Engineer: The target is a GntR family transcriptional regulator from Burkholderiales.

Target sequence: MSTKNEEISDSIREAVAAHRLLPGTQLREVSLGKLYGVSRTVVRQALQSLAREGLVDLTPGKIASVAKPTPKEARDTFDLRWAIERHSLEKLSQAHSKKDLAALRAHVKQERAARVGNDMEEVRRLGAGFHVLLARLAGNDLLAQTLDQLVGRIALILLLYQHEYDKHTECLQDEHAQLIALIESGSTEEALALLRSHLHTVEVSLGADAPDDEEADPHLSRALRRR

Starting binder: TLADEVFDLIRPYPWLRPPAQDLYRRGALNGDDLFYLAMIALLLANDDDLDEEQRRFYRRRAEDIIERARRRRRRGRGRRRRRRR

In silico complex, binder last:
């Protein structure tokens, strides 16, 4: 049974995940209390929970605000995302049921319907939801829960850093259907390569705005350093 | 009602309130839409720290709600007309 502060944090988390809240937006406790029909104390508890998840910046002496991940935090988030999704994809491509594939295909059908309807908010929500569904079907609830929590941070990162954000979705047309086919055939290496290529394309977009990626060639960087 | 409160909150936004009221009357705005419009109105109303980019973002999100509701209404009108035959 959800508490009142959990209902509020869930609501804000969903708004962040739906790309409805711009990073840096101030989250005034009085306004939120009015919006949700609760006391400022209940709002504060919800904001504290969201801060622990990295969705809210709760700095003493400042009004709470929607988080603004740095470029390094964005890269770290995508590294964690890759670790979870690679593991999930490996497990599911090696062992799956017809029910698993049916659930994934039903999800892609919804993605296509939202795209045909030009409902870009729903396209983004369903696109992110595919990856969480994949992790859940792989059978590790903790990894699925962790990836679900990253969805909000990923949304903030895309809003901050993705070039031509309004023209792009996180997932290219038909990539999710291609992943399902590769899972069904047990083509694990090809499935991982497709997933990695998708994530790399997004990571390159992040680098365009604030590149200082000394990790791109650490041996060359070390060799060229003078002091 | 919740709708009445939302339309009071968006009263300062003449580009938003009339289309939202029309769509609500026609059943094309759901509760989630109304809630988000209220959130947008509160964010826009008393935030001296909002810059032009932030204001543009939230205006665009409110417009997206309206356009999505218009698409739902058009599909619903098509189904109603088919049923009447």

Every structure and outcome here is computed, not measured.

In the first trial, do the binder changes N30T and A38G help or hurt?

Analyst: They help, by prediction, and become the running best. Position 30 makes no steady contact, and 38 only grazes target L35, before and after. The pose shifts, bringing binder L2 and E5 onto target L35 while binder D49 leaves target Q26. Local contacts don't explain the gain.

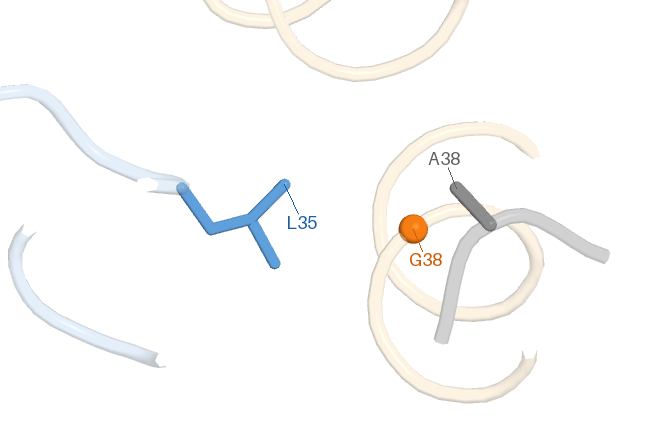
A38G near target L35, with the old side chain gray, the new one orange and target residues blue. Here and below, any dashes link polar atoms that lie close in one sampled model; a bond that most other predictions lack is treated as absent in the text.

Engineer: Does binding get worse or better with F35L, L42I and Y58H?

Analyst: Much worse, most likely, with no reliable pose. Binder F35 rests on target S11, I12, L35 and Y36, and binder L42 on S31 and L35. Binder Y58 packs on target L21 and L22 and hydrogen-bonds to T25 and the L22 backbone. Histidine may lack that reach, but the changes can't be separated.

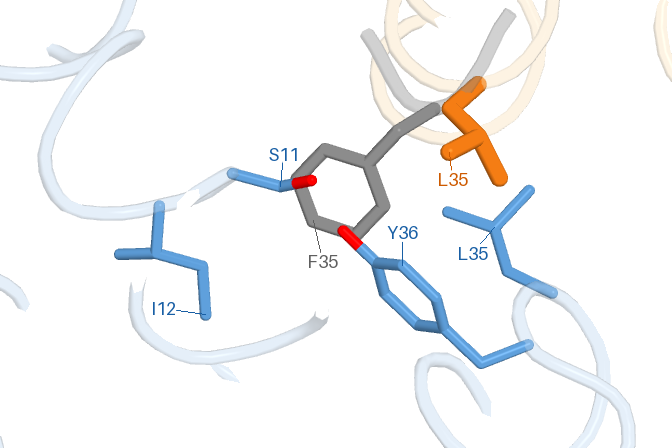
F35L beside target S11, I12, L35 and Y36.

Engineer: Which way does affinity move with D32I and G38P?

Analyst: Downward, in the prediction. I32 packs on target E14, which aspartate only brushed, and P38 on target L35, but binder E5 and F35 lose that leucine. Proline may distort helix 3, and isoleucine offers glutamate no polar partner.

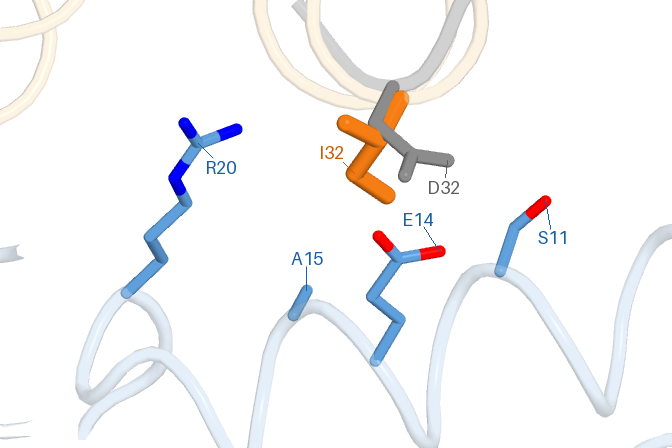
D32I near target S11, E14, A15 and R20.

Engineer: Do F57I and Y58M help or hurt?

Analyst: They are predicted to hurt badly, leaving no dependable pose. Binder F57 lies against target R20 and L22, so both rings covering L22 disappear together. Methionine also cannot replace the tyrosine's hydroxyl.

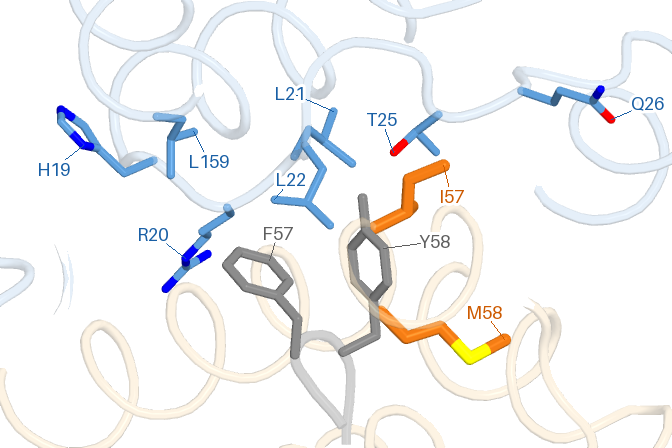
Y58M and F57I overlaid on the earlier pose, by target R20, L21, L22 and T25.

Engineer: Is binding worse or better with D49N, F57I and Y58L?

Analyst: Far worse, most likely, and the binder cannot be placed with confidence. The same rings go, and neutral asparagine cannot keep binder D49's salt bridge to target R28. Either loss could contribute.

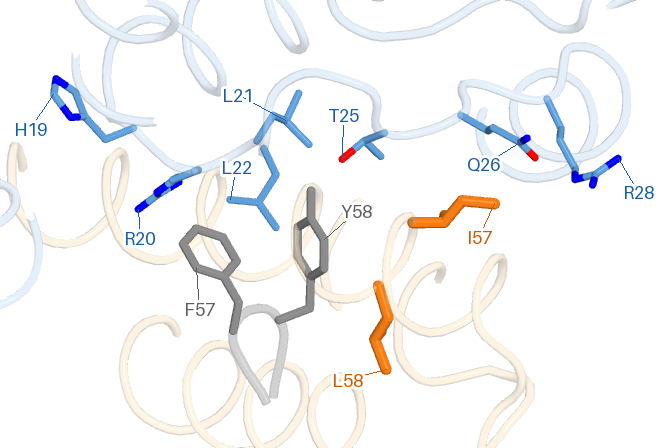
Y58L and F57I overlaid on the earlier pose, near target L21, L22, T25 and R28.

Engineer: Where does affinity go with L2Q, D32G and Y36P?

Analyst: Sharply down, as modelled, without a settled pose. Binder L2 packs on target L35, while binder Y36 lies on target R20 and hydrogen-bonds to its backbone. Proline cannot make that bond, and together with glycine it may destabilize helix 3.

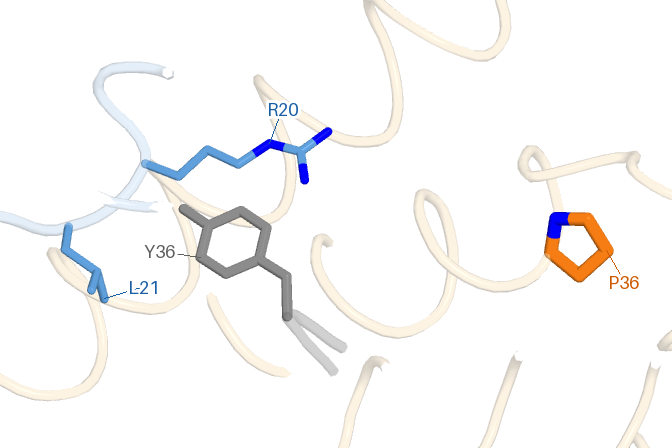
Y36P overlaid on the earlier pose, beside target R20 and L21.

Engineer: Do L42N, R68E and R71Y help or hurt?

Analyst: They hurt greatly in the prediction, and no clear pose emerges. Binder R68 forms salt bridges with target D119 and E121, and binder R71 with D119. Glutamate would repel that acidic patch, despite removing a like charge near target R20. Asparagine also puts a polar group where leucine covered target L35.

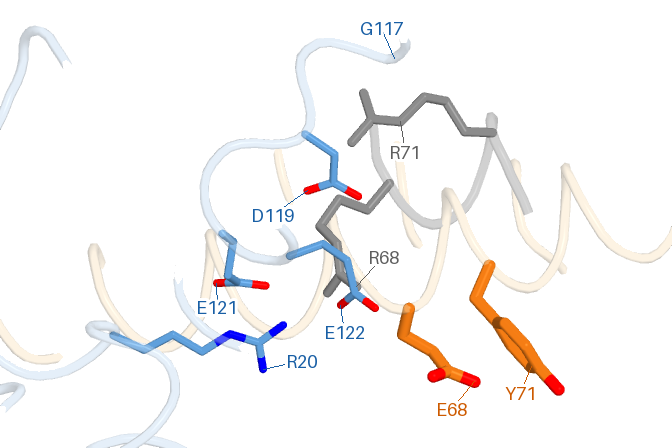
R68E and R71Y overlaid on the earlier pose, near target R20, D119 and E121.

Engineer: Does binding get worse or better with L43I, F57L and I65L?

Analyst: Much worse, most likely, though a pose survives. I43 still touches target T25, and L65 now packs on target R20. But L57 keeps only target L22, losing R20, and binder L2 and E5 leave target L35. The missing ring is a plausible cause, though not an isolated one.

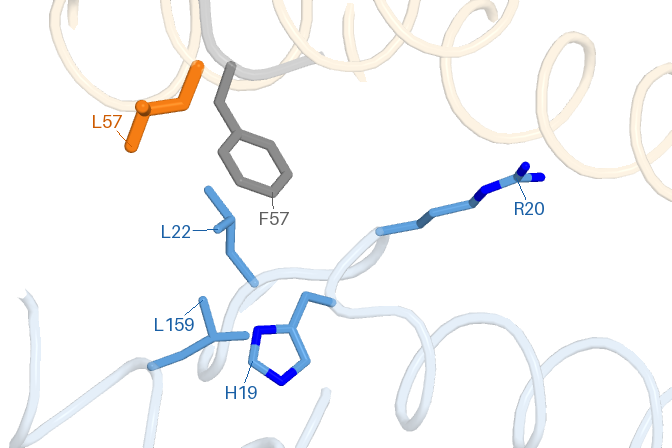
F57L among target H19, R20, L22 and L159.

Engineer: Which direction does affinity take with L2A and Y58R?

Analyst: Steeply downward, by prediction, with no trustworthy pose. Alanine shortens the side chain reaching target L35, and arginine brings a charge to the greasy target pair L21 and L22. Both may weaken hydrophobic packing.

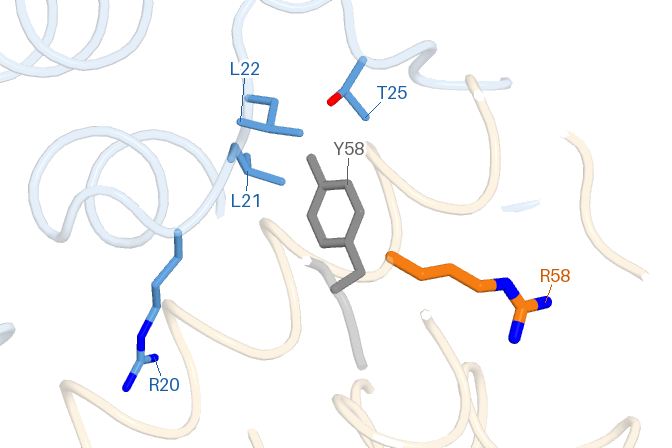
Y58R overlaid on the earlier pose, by target R20, L21, L22 and T25.

Engineer: Do Y58F and R71L help or hurt?

Analyst: They are expected to hurt severely, and the pose becomes uncertain. Phenylalanine keeps the ring but lacks the hydroxyl for bonding to target T25 and the L22 backbone. That suggests a ring alone is insufficient, although leucine also removes the salt bridge to target D119.

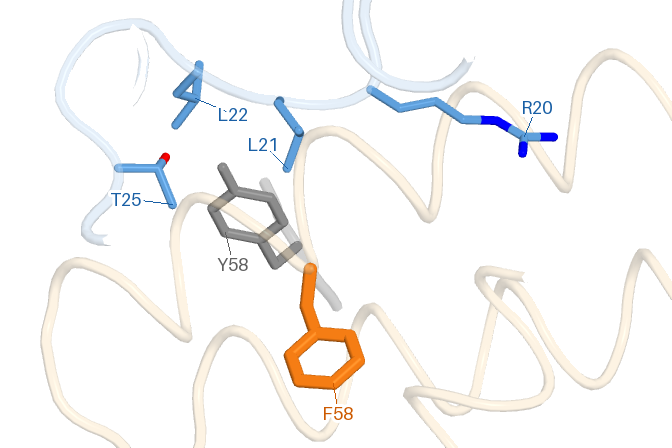
Y58F overlaid on the earlier pose, by target R20, L21, L22 and T25.

Engineer: Is binding worse or better with D32N, M39L and L42I?

Analyst: Better, most likely, and this becomes the running best. N32 hydrogen-bonds to target E14, plausibly because an amide suits a carboxylate better than another acid does. L39 keeps target L21 but loses target L32, and I42 keeps target S31 and L35. Binder I65 also settles on target R20. No single change earns the credit, but L42I is evidently tolerated here.

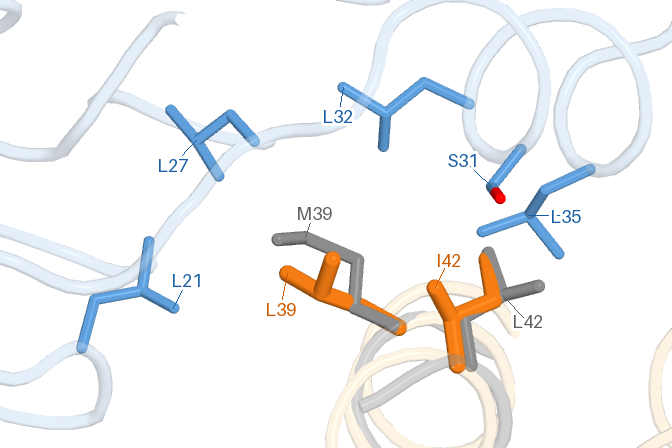
M39L and L42I near target L21, S31, L32 and L35.

Engineer: Which way does affinity move with D33E and N46E?

Analyst: It stays about level in the prediction, so neither is kept. E33 loses a faint contact with target R20. E46 packs on target R28 and hydrogen-bonds to S31, but binder D49 loses its salt bridge to R28. The gains and losses may cancel.

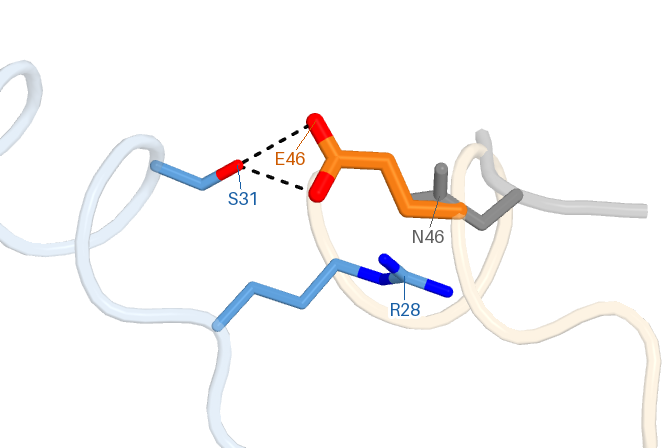
N46E beside target R28 and S31.

Engineer: Do L2F, Y36E and Y58N help or hurt?

Analyst: They hurt heavily, as computed, with no convincing pose. Binder Y36 covers target A15 and R20, and glutamate would trade that ring for a charge near target E14. Asparagine is probably too short to do Y58's job, and phenylalanine's fit against target L35 is unknown.

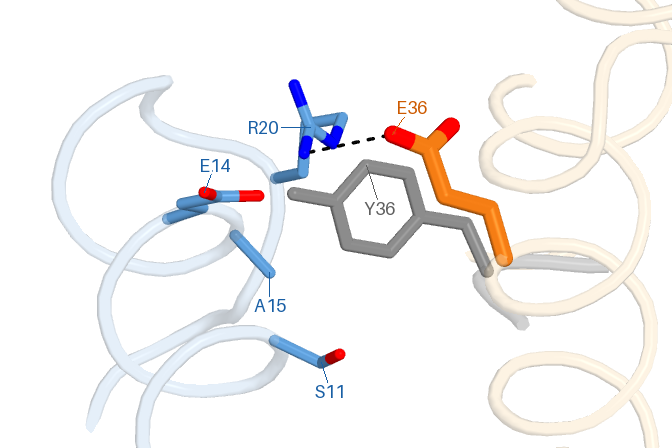
Y36E near target S11, E14, A15 and R20.

Engineer: Does binding get worse or better with F35L, F57W and Y58H?

Analyst: Far worse, most likely, and no pose is reliable. Leucine replaces the ring touching target Y36, tryptophan may crowd target R20 and L22, and histidine may miss the tyrosine's hydrogen bonds. F35L and Y58H also featured in an earlier steep drop, so tryptophan need not be responsible.

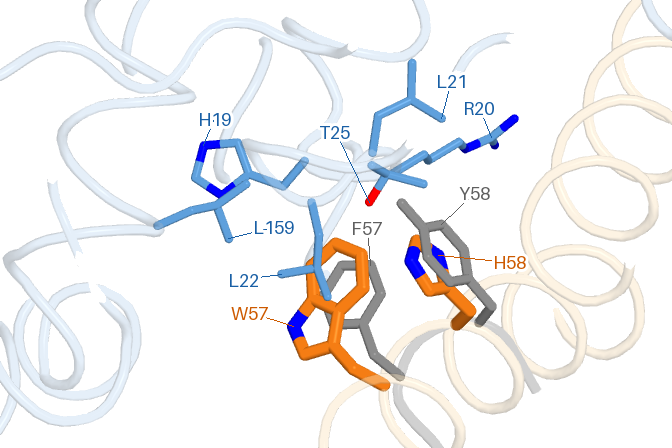
F57W and Y58H by target R20, L21, L22 and T25.

Engineer: Where does affinity go with E5R, G31R and R61Q?

Analyst: Upward, by prediction, giving a new running best. Binder E5 lay on target K34 and L35, whereas R5 hydrogen-bonds to the L35 backbone and packs on target Y36 and G37. R31 forms a salt bridge with target E7, where glycine made no steady contact. Q61 hydrogen-bonds to target R20, replacing an arginine packed against a like charge. Each could help, even though binder R71 loses its bridge to target D119.

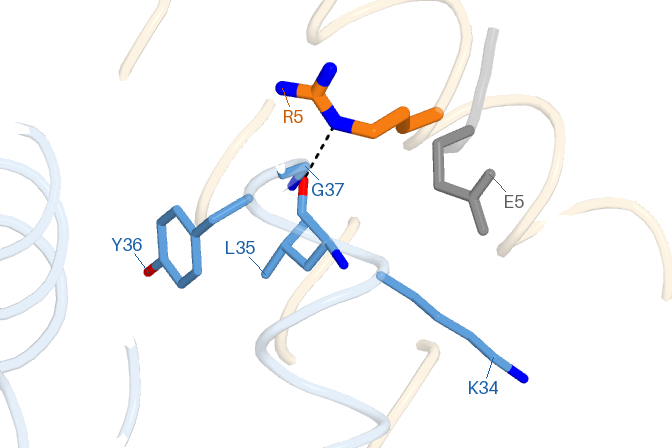
E5R beside target K34, L35, Y36 and G37.

Engineer: Do D47Q, R56E and R79S help or hurt?

Analyst: Neither, as modelled, so the running best stands. None of these positions steadily touches the target before or after, which probably explains why changing their charges matters so little.

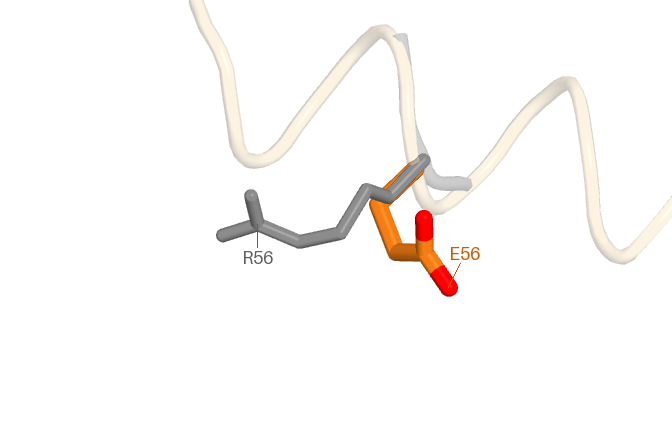
R56E, with no target residue close enough to be drawn.

Engineer: Is binding worse or better with N32D, Y58I and R60P?

Analyst: Worse, most likely, though a pose remains. D32 replaces the hydrogen bond to target E14 with a like-charge encounter. I58 loses the tyrosine's hold on target L21, L22 and T25. Position 60 makes no steady contact either way, but proline may strain helix 4.

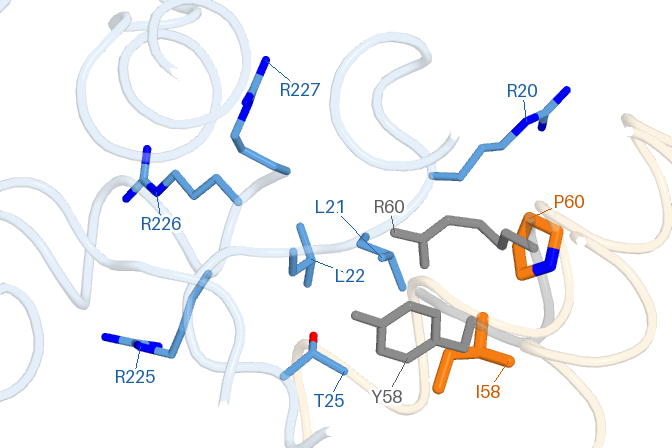
Y58I and R60P with target R20, L21, L22, T25 and R225 to R227.

Engineer: Which design comes out best overall?

Analyst: The one carrying E5R, N30T, G31R, D32N, A38G, M39L, L42I and R61Q. It is predicted to bind far better than the start, with a confidently modelled interface.

Final binder: TLADRVFDLIRPYPWLRPPAQDLYRRGALTRNDLFYLGLIAILLANDDDLDEEQRRFYRRQAEDIIERARRRRRRGRGRRRRRRR

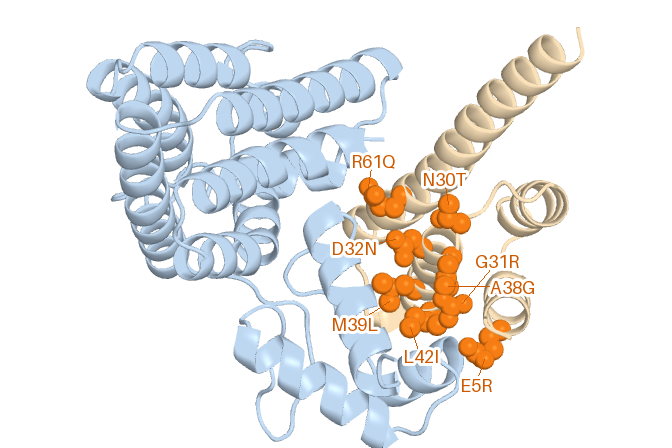
The final complex, with the target pale blue, the binder pale orange and side chains that differ from the start as orange spheres.

Engineer: What does this target want from a binder?

Analyst: The predictions favor aromatic cover for the target loop from R20 to T25. Binder Y58 supplies packing and hydrogen bonds, F57 spans target R20 and L22, and binder Y36 covers target A15 and R20. Every variant replacing one of these fares worse, though always alongside other changes.

Around them, the predictions favor hydrophobic binder residues: L9 on target L35, F35 on target Y36, L39 on target L21, I42 on target L32 and L43 on target T25. Polar partners complete the interface, with binder R31 at target E7, N32 at E14, D49 at R28, Q61 and D64 at R20, and R68 at D119 and E121. Binder R5 bonds to the target's L35 backbone.

They argue against replacing the central rings, putting proline in helices 3 and 4, or facing target E14, D119 and E121 with acids.